The target is barstar, the protein inhibitor of the ribonuclease barnase: MTATYVIEGREVTSLERFWRVIGEAVNGPGGYFGSNLDAFADCLRGGYGTPEDADFVIVWRDHEASRRALGHAETVRQLESRRDRAHPANRAAVQAELDRAAAGRGPTVFDWLVEIIESEAPGRLRLE

The starting binder is a nanobody: QVQLVESGGGLVQAGGSLRLSCAASRSLFRLYVMGWYRQAPGKQRELVADINRDGETNYADSVKGRFTIARDNAKNTAYLQMNSLKPEDTAVYYCNALGVLFYTSNLWGQGTQVTVSS

Folding the sequences together gives this model.
Amino acid sequence: MTATYVIEGREVTSLERFWRVIGEAVNGPGGYFGSNLDAFADCLRGGYGTPEDADFVIVWRDHEASRRALGHAETVRQLESRRDRAHPANRAAVQAELDRAAAGRGPTVFDWLVEIIESEAPGRLRLE
Amino acid sequence: QVQLVESGGGLVQAGGSLRLSCAASRSLFRLYVMGWYRQAPGKQRELVADINRDGETNYADSVKGRFTIARDNAKNTAYLQMNSLKPEDTAVYYCNALGVLFYTSNLWGQGTQVTVSS
């Protein structure tokens, strides 16, 4: 049987909240399934609670609520933090992406999460 | 891990053209800002062009109208088309992949030499 993990989209009010939501969806209360985007991508590749044959689906209920909460404003917030820690050689590129997000353009945190899931676990995401 | 392999450099006469390619080895290519930087002897590495996930581009003023960056996400490859080359474009050109929201994000190719003779 295919494992089904449900994300309640109304609970995803920030990227930090997403880490708690996905951890509970996959591994139960207090569970872990990544605490940053790098770790989340790694978890999706296996060994952190999903079936060994990777036979699972993630159902993202009310995903439009998550999309709004993880929109360009949240993306600006995340890029500001990254800029402050970026290697000097990269700051111009981070700033350019930040400026785009502040103007309501470019990919959002929601887009990043979806792309990571679709890349690491192709065919296993359902947006409802 | 993303690994980057550049190709397409070489010697060309002023006014000529070259096309650089940068092939990435891993699946998350689409999330990276792909870029080309160059470094001439005795100078600092400078941005030439970059392109984000959505195809939005940024160019150094010195190359606008002559260089075009593009990406082919299906082939995990970024390209730099360099037209109307000038001797001052002579440099080592480096491919860069930057995942702006990833912590382990910044990858560089080994570089390819471009030499423009007058």
């Amino acid at each position: 049987m295919t494992a089904t993990y449900v994300i309640e989209g109304r609970e995803v009010t920030s990227l930090e909240r997403f880490w708690r939501v996905i951890g509970e969806a996959v591994n139960g209360p207090g569970g872990y399934f990544g605490s940053n985007l790098d770790a989340f991508a790694d978890c999706l590749r296996g060994g952190y609670g999903t079936p060994e044959d990777a036979d699972f689906v993630i159902v993202w209920r009310d995903h439009e609520a998550s999309r709004r909460a993880l929109g360009h404003a949240e993306t600006v917030r995340q890029l500001e933090s990254r800029r402050d820690r970026a290697h000097p050689a990269n700051r111009a590129a981070v700033q350019a992406e930040l400026d785009r997000a502040a103007a309501g353009r470019g990919p959002t945190v929601f887009d990043w999460l979806v792309e990571i899931i679709e890349s690491e676990a192709p065919g296993r995401l359902r947006l409802e | 891990q993303v690994q980057l392999v550049e190709s397409g450099g070489g010697l060309v006469q002023a006014g000529g053209s070259l096309r650089l390619s940068c092939a990435a080895s891993r699946s998350l290519f689409r999330l990276y800002v792909m870029g080309w930087y160059r470094q001439a002897p005795g100078k600092q590495r400078e941005l030439v062009a970059d392109i984000n996930r959505d195809g939005e581009t940024n160019y150094a003023d010195s190359v606008k109208g002559r260089f075009t960056i593009a990406r082919d996400n299906a082939k995990n490859t970024a390209y730099l088309q360099m037209n109307s080359l000038k001797p001052e474009d002579t440099a080592v050109y480096y491919c860069n992949a930057l995942g702006v929201l990833f912590y382990t994000s910044n990858l560089w190719g080994q570089g390819t030499q471009v030499t423009v003779s007058s």

We number residues sequentially along each chain, without an antibody numbering scheme. Every structure and binding outcome here comes from computation, and none has been measured.

The site is mostly helical. On the target, L37, L79, V94, V109, W112 and I116 offer hydrophobic surface, surrounded by polar residues such as D38, R82, N90, E97, R100, R105 and E115. The binder's CDR1 lies near target E115 and S119, its CDR2 near E97 and R105, and its CDR3 runs past W112 and D38. Mutations always refer to the binder, and we compare each mutant with the current lead, initially the starting sequence.

## Mutant 1: G99P and L101F

Predicted affinity following G99P and L101F turns out much lower. In CDR3, L101 nestles among target L37, Q78, L79, V109 and W112, whereas phenylalanine keeps only L37. Residue 99 goes from grazing target W112 to grazing R82, and binder V100 loses target V94. A new backbone hydrogen bond from binder T104 to target R82 evidently cannot compensate. The ring may fit poorly, or proline may distort the loop.

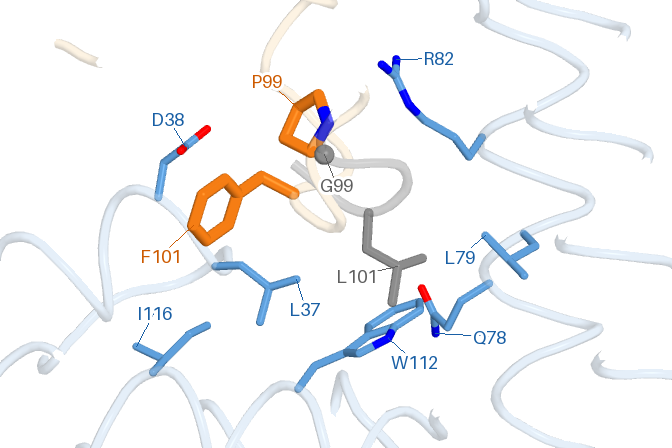
L101F and G99P near target L37, L79, R82 and W112, with old side chains in gray, new ones in orange and target residues in blue. Each close-up shows one of several predicted models, with close polar atoms joined by dashes; the description keeps to bonds found in a majority of the models.

## Mutant 2: R30K and Y103G

In the R30K and Y103G variant, predicted recognition of the target is poorer than in the current lead. Lysine preserves the CDR1 salt bridge to target E115. In CDR3, glycine makes backbone hydrogen bonds to target D38 and R82, but gives up the tyrosine's packing against N36 and R82. That missing ring is a plausible cause, although we cannot clear R30K.

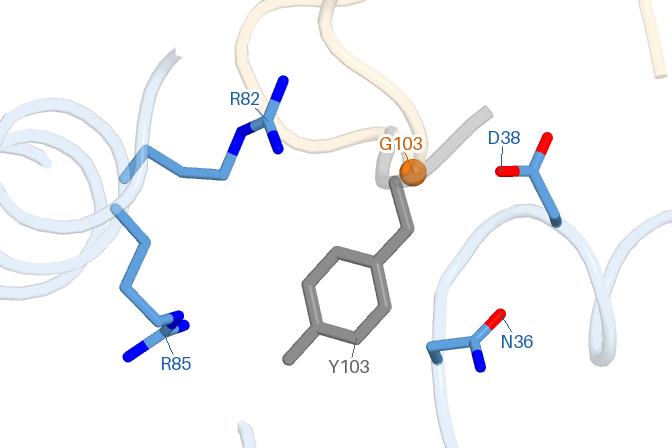
Y103G beside target N36, D38, R82 and R85.

## Mutant 3: L28V and Y103H

We evaluate L28V with Y103H, which neither noticeably helps nor hurts predicted binding. In CDR1, L28 rests against target I116 and S119, while the shorter valine only brushes S119 and E120. Histidine retains the tyrosine's packing and its backbone bond to target D38, and adds a hydrogen bond to R82. Beside the glycine result, this suggests that a ring is useful at 103. We keep the starting design.

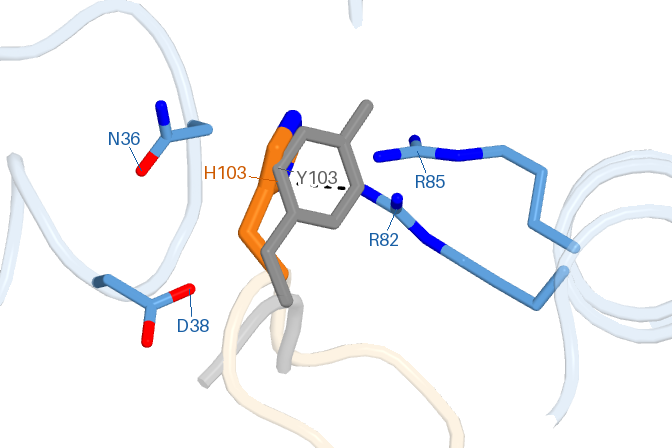
Y103H among target N36, D38, R82 and R85.

## Mutant 4: G99Y and V100K

The G99Y and V100K changes severely hurt predicted binding. The mutant cannot be placed reliably, so we reason from the old contacts. V100 sits against target L79, V94, E97 and W112. Lysine might seem a partner for E97, but it brings charge into largely hydrophobic surroundings. Tyrosine, meanwhile, adds bulk where glycine just skims target W112.

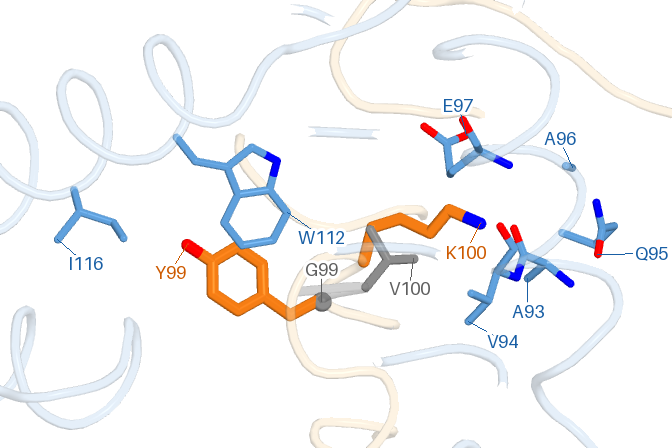
V100K and G99Y overlaid on the earlier design's pose, near target V94, E97 and W112.

## Mutant 5: L31R and F102Y

Modelled affinity following L31R and F102Y turns out far lower, with no dependable binding geometry. In the lead, both residues touch target W112. L31 in CDR1 also meets E115, and F102 in CDR3 meets L37, D38 and I116. Arginine's charge and tyrosine's hydroxyl could each be costly to bury here, even with acidic neighbours.

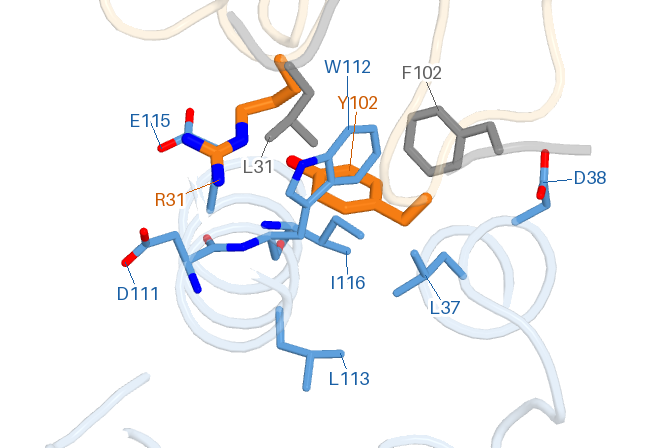
F102Y and L31R superimposed on the earlier pose, with target L37, D38, W112, E115 and I116.

## Mutant 6: S27E and R30E

In the S27E and R30E variant, computed recognition is much poorer than in the current lead, and the placement is uncertain. S27 only grazes target S119, but R30 forms a salt bridge with E115. We remove that pairing and put new negative charges near target E115 and E120, so repulsion is a reasonable explanation.

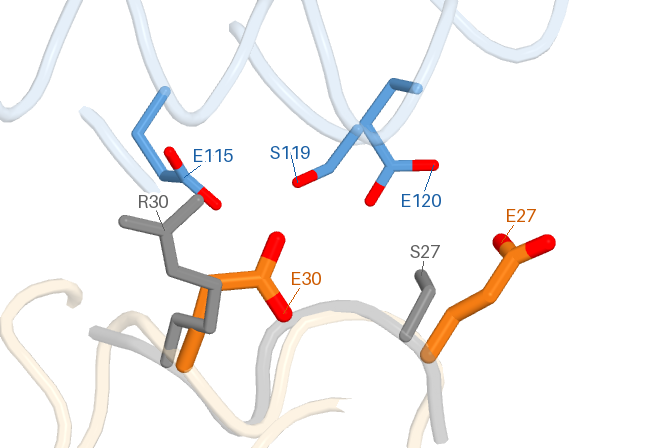
R30E and S27E laid onto the earlier pose, by target E115, S119 and E120.

## Mutant 7: R26E and F102H

Next we evaluate R26E with F102H, which greatly hurts predicted binding and leaves no trustworthy complex. R26 in CDR1 lies near the like-charged target R45, so reversing its charge looks attractive. But histidine is smaller and more polar than F102, and may cover target L37, W112 and I116 poorly. Any benefit at 26, if there is one, is hidden.

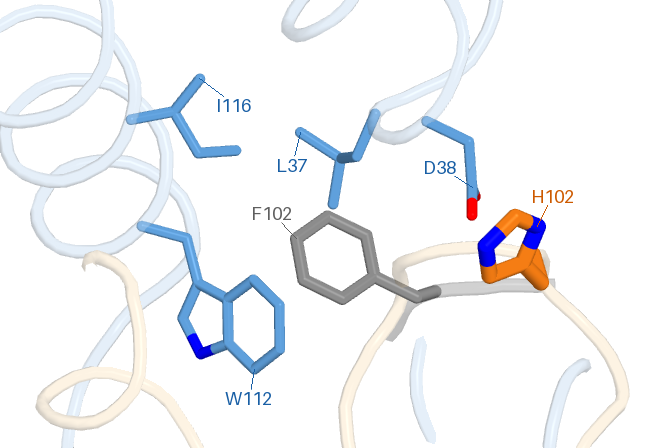
F102H set on the earlier pose, among target L37, D38, W112 and I116.

## Mutant 8: R53S and D54E

The R53S and D54E changes help predicted binding. In CDR2, R53 leans on target P107, which serine scarcely reaches. D54 only skims target G106, but the longer glutamate settles against it and hydrogen-bonds to its backbone. Binder R30 loses its packing against target E115. The added reach may help, as may removing a positive charge near target R100 and R105. We carry both mutations forward in a new lead.

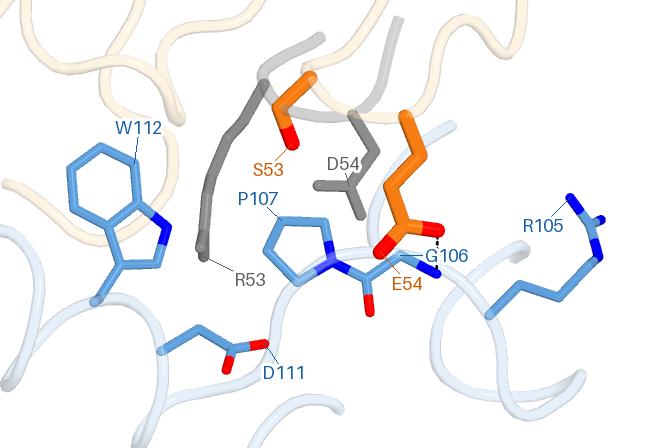
D54E and R53S near target R105, G106 and P107.

## Mutant 9: L101H and F102L

Expected affinity following L101H and F102L turns out much lower. Histidine holds on to target W112 but loses the leucine's other packing partners and the backbone bond to R82, which binder V100 now engages. Leucine at 102 makes only glancing contact with target L37, D38 and I116, and binder N96 loses its hydrogen bond to target N90. The hydrophobic surface appears to be left poorly filled.

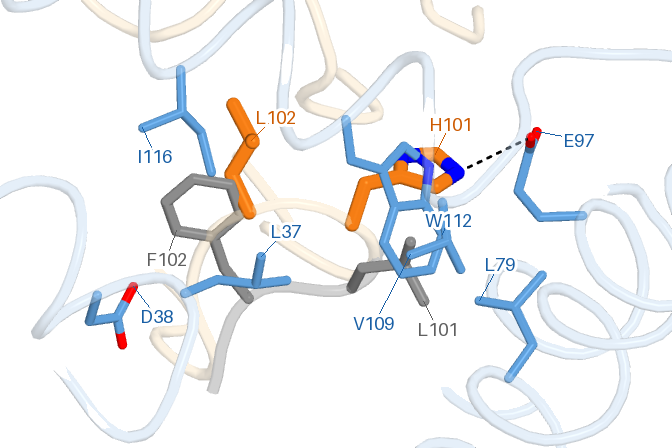
L101H and F102L with target L37, L79, V109, W112 and I116.

## Mutant 10: F29N and R30Y

In the F29N and R30Y variant, predicted recognition is far poorer than in the current lead, and no convincing arrangement emerges. In this lead, F29 of CDR1 spreads across target W112, E115, I116 and S119, while R30 makes a backbone hydrogen bond with E115. Asparagine gives up a broad nonpolar face, and tyrosine removes a positive charge beside an acid. Either could matter.

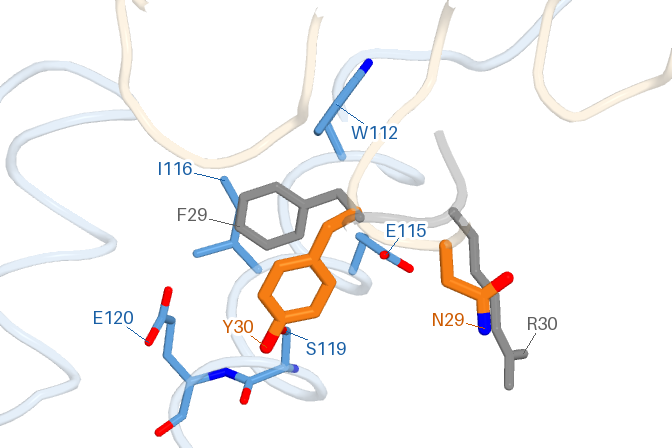
R30Y and F29N overlaid on the earlier pose, near target W112, E115, I116 and S119.

## Mutant 11: R30K and L101V

We evaluate R30K with L101V, which badly hurts modelled binding. Lysine trades a backbone bond with target E115 for packing and a salt bridge. Valine keeps target L37, W112 and the backbone bond to R82, but falls short of Q78, L79 and V109. Binder F102 also loses target W112. The contacts point toward valine being too short, though R30K again shares suspicion.

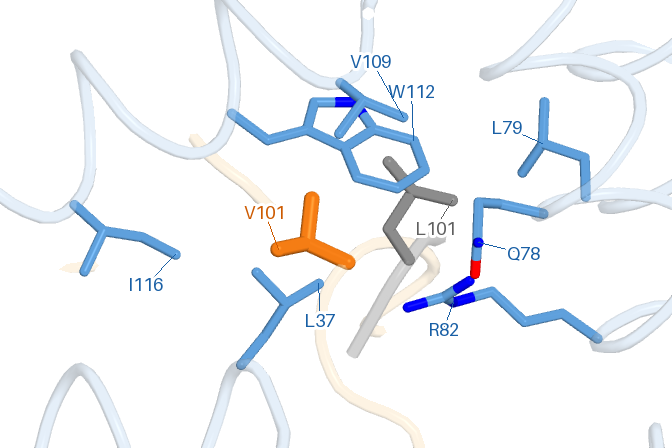
L101V amid target L37, Q78, L79, V109 and W112.

## Mutant 12: R30K and V100T

The R30K and V100T changes sharply hurt predicted binding, leaving the mutant's position unresolved. In the lead, R30 hydrogen-bonds to target E115, and V100 touches L79, V94 and E97. Threonine has valine's shape but swaps a methyl for a hydroxyl, so, as with lysine at 100, polarity may be unwelcome. Still, R30K has yet to appear in a mutant that matches its lead.

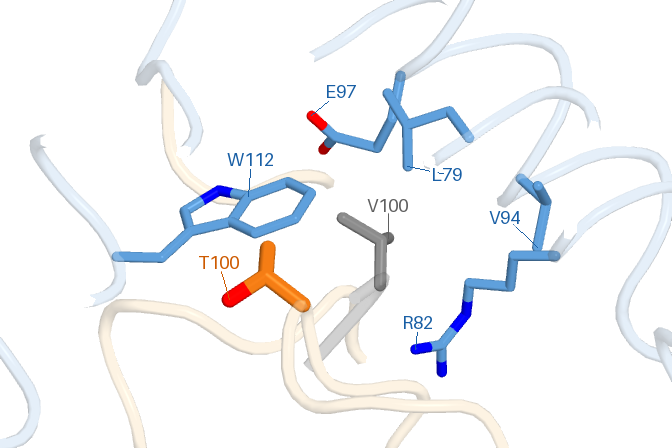
V100T beside target L79, V94, E97 and W112.

## Mutant 13: V33I and N106S

Predicted affinity following V33I and N106S turns out much higher. Isoleucine in CDR1 still rests against target E97, and serine in CDR3 still hydrogen-bonds to target N90. Elsewhere, the binder's framework Y37 gains contact with target A89, binder N52 and V100 lose packing against E97, and binder T104 loses a hydrogen bond to target D38. The binder may be reseating slightly, but these contacts do not explain so large a gain. Both mutations join the current lead.

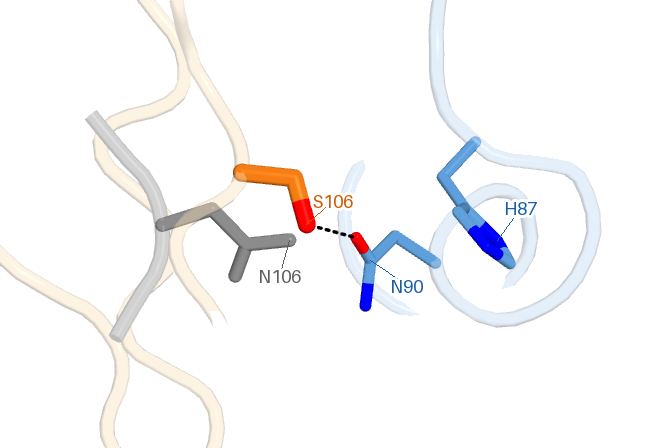
N106S next to target H87 and N90.

## Mutant 14: L98A and L101F

In the L98A and L101F variant, expected recognition is much poorer than in the current lead, with no reliable placement. Alanine shortens the CDR3 side chain that rests on target N90. Phenylalanine again replaces the leucine fitted against target Q78, L79, V109 and W112. Alongside histidine and valine, this suggests that position 101 needs the right shape as well as hydrophobicity.

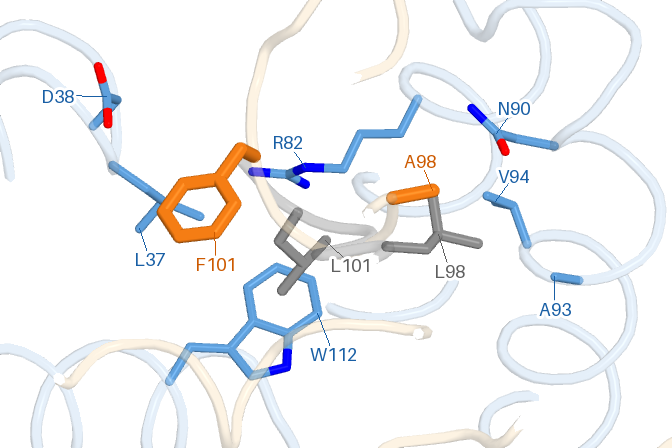
L101F and L98A with target L37, R82, N90, V94 and W112.

## Mutant 15: R26Y and L28T

We evaluate R26Y with L28T, which leaves predicted binding about the same. Tyrosine makes no lasting contact, so the lead's salt bridge to target E120 disappears along with the like-charge approach to R45. Those effects may cancel. Threonine keeps target I116 but loses S119. As with L28V, this edge of CDR1 seems forgiving, and we retain the current lead.

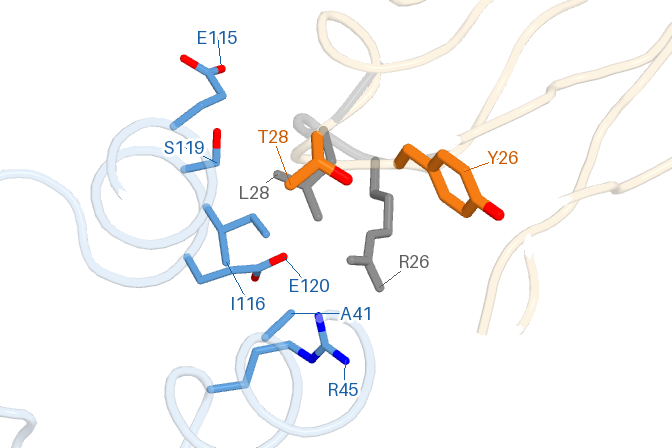
L28T and R26Y near target R45, I116, S119 and E120.

## Mutant 16: L98G and F102Y

The L98G and F102Y changes strongly hurt computed binding, and the complex cannot be modelled with confidence. Glycine removes the side chain lying against target N90 and may loosen CDR3. Tyrosine adds a hydroxyl to the ring contacting target L37, D38, W112 and I116. Both echo earlier losses, but we cannot apportion the blame.

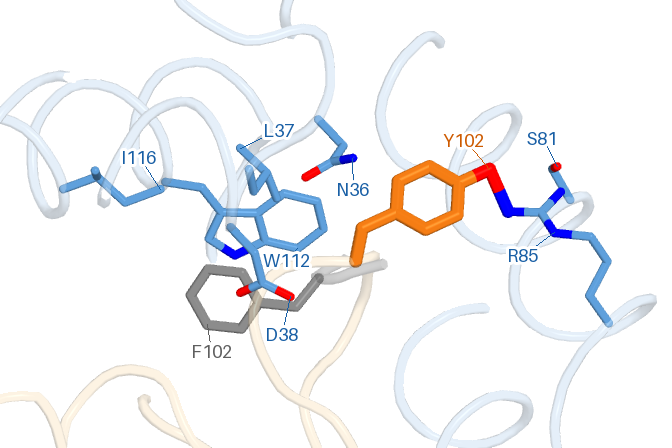
F102Y among target L37, D38, W112 and I116.

## The resulting design

The best design is mutant 13, which carries V33I, R53S, D54E and N106S and is predicted to bind far better than the start, with a confidently modelled interface. Its sequence is: QVQLVESGGGLVQAGGSLRLSCAASRSLFRLYIMGWYRQAPGKQRELVADINSEGETNYADSVKGRFTIARDNAKNTAYLQMNSLKPEDTAVYYCNALGVLFYTSSLWGQGTQVTVSS

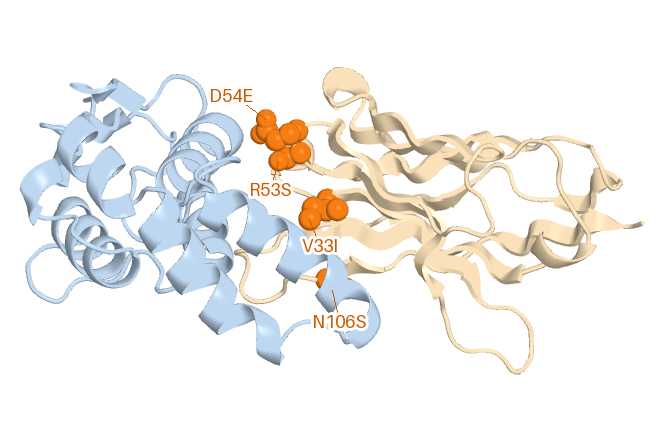
The whole final complex, with the target in pale blue, the binder in pale orange and side chains that differ from the start as orange spheres.

So what does barstar want? Since all mutations come in pairs, our preferences for single positions remain inferences. The predictions favor a closely fitted hydrophobic CDR3: binder V100 against target L79, V94 and W112, L101 against Q78, L79, V109 and W112, and F102 against L37, W112 and I116. They also favor glycine at 99, leucine at 98 and a ring at 103, with the neighbouring backbone free to hydrogen-bond to target D38.

In CDR1, they favor nonpolar side chains at 29 and 31 and arginine at 30 facing target E115, while 26 and 28 allow some variation. The gains come around this core. In CDR2, serine at 53 with glutamate at 54, alongside the existing E56, suits the region of target R100 and R105. Isoleucine at 33 meets target E97, and serine at 106 bonds to target N90.

The predictions argue against adding polarity or changing shape at binder positions 100 to 102, trimming 98, replacing G99, and placing acids opposite target E115.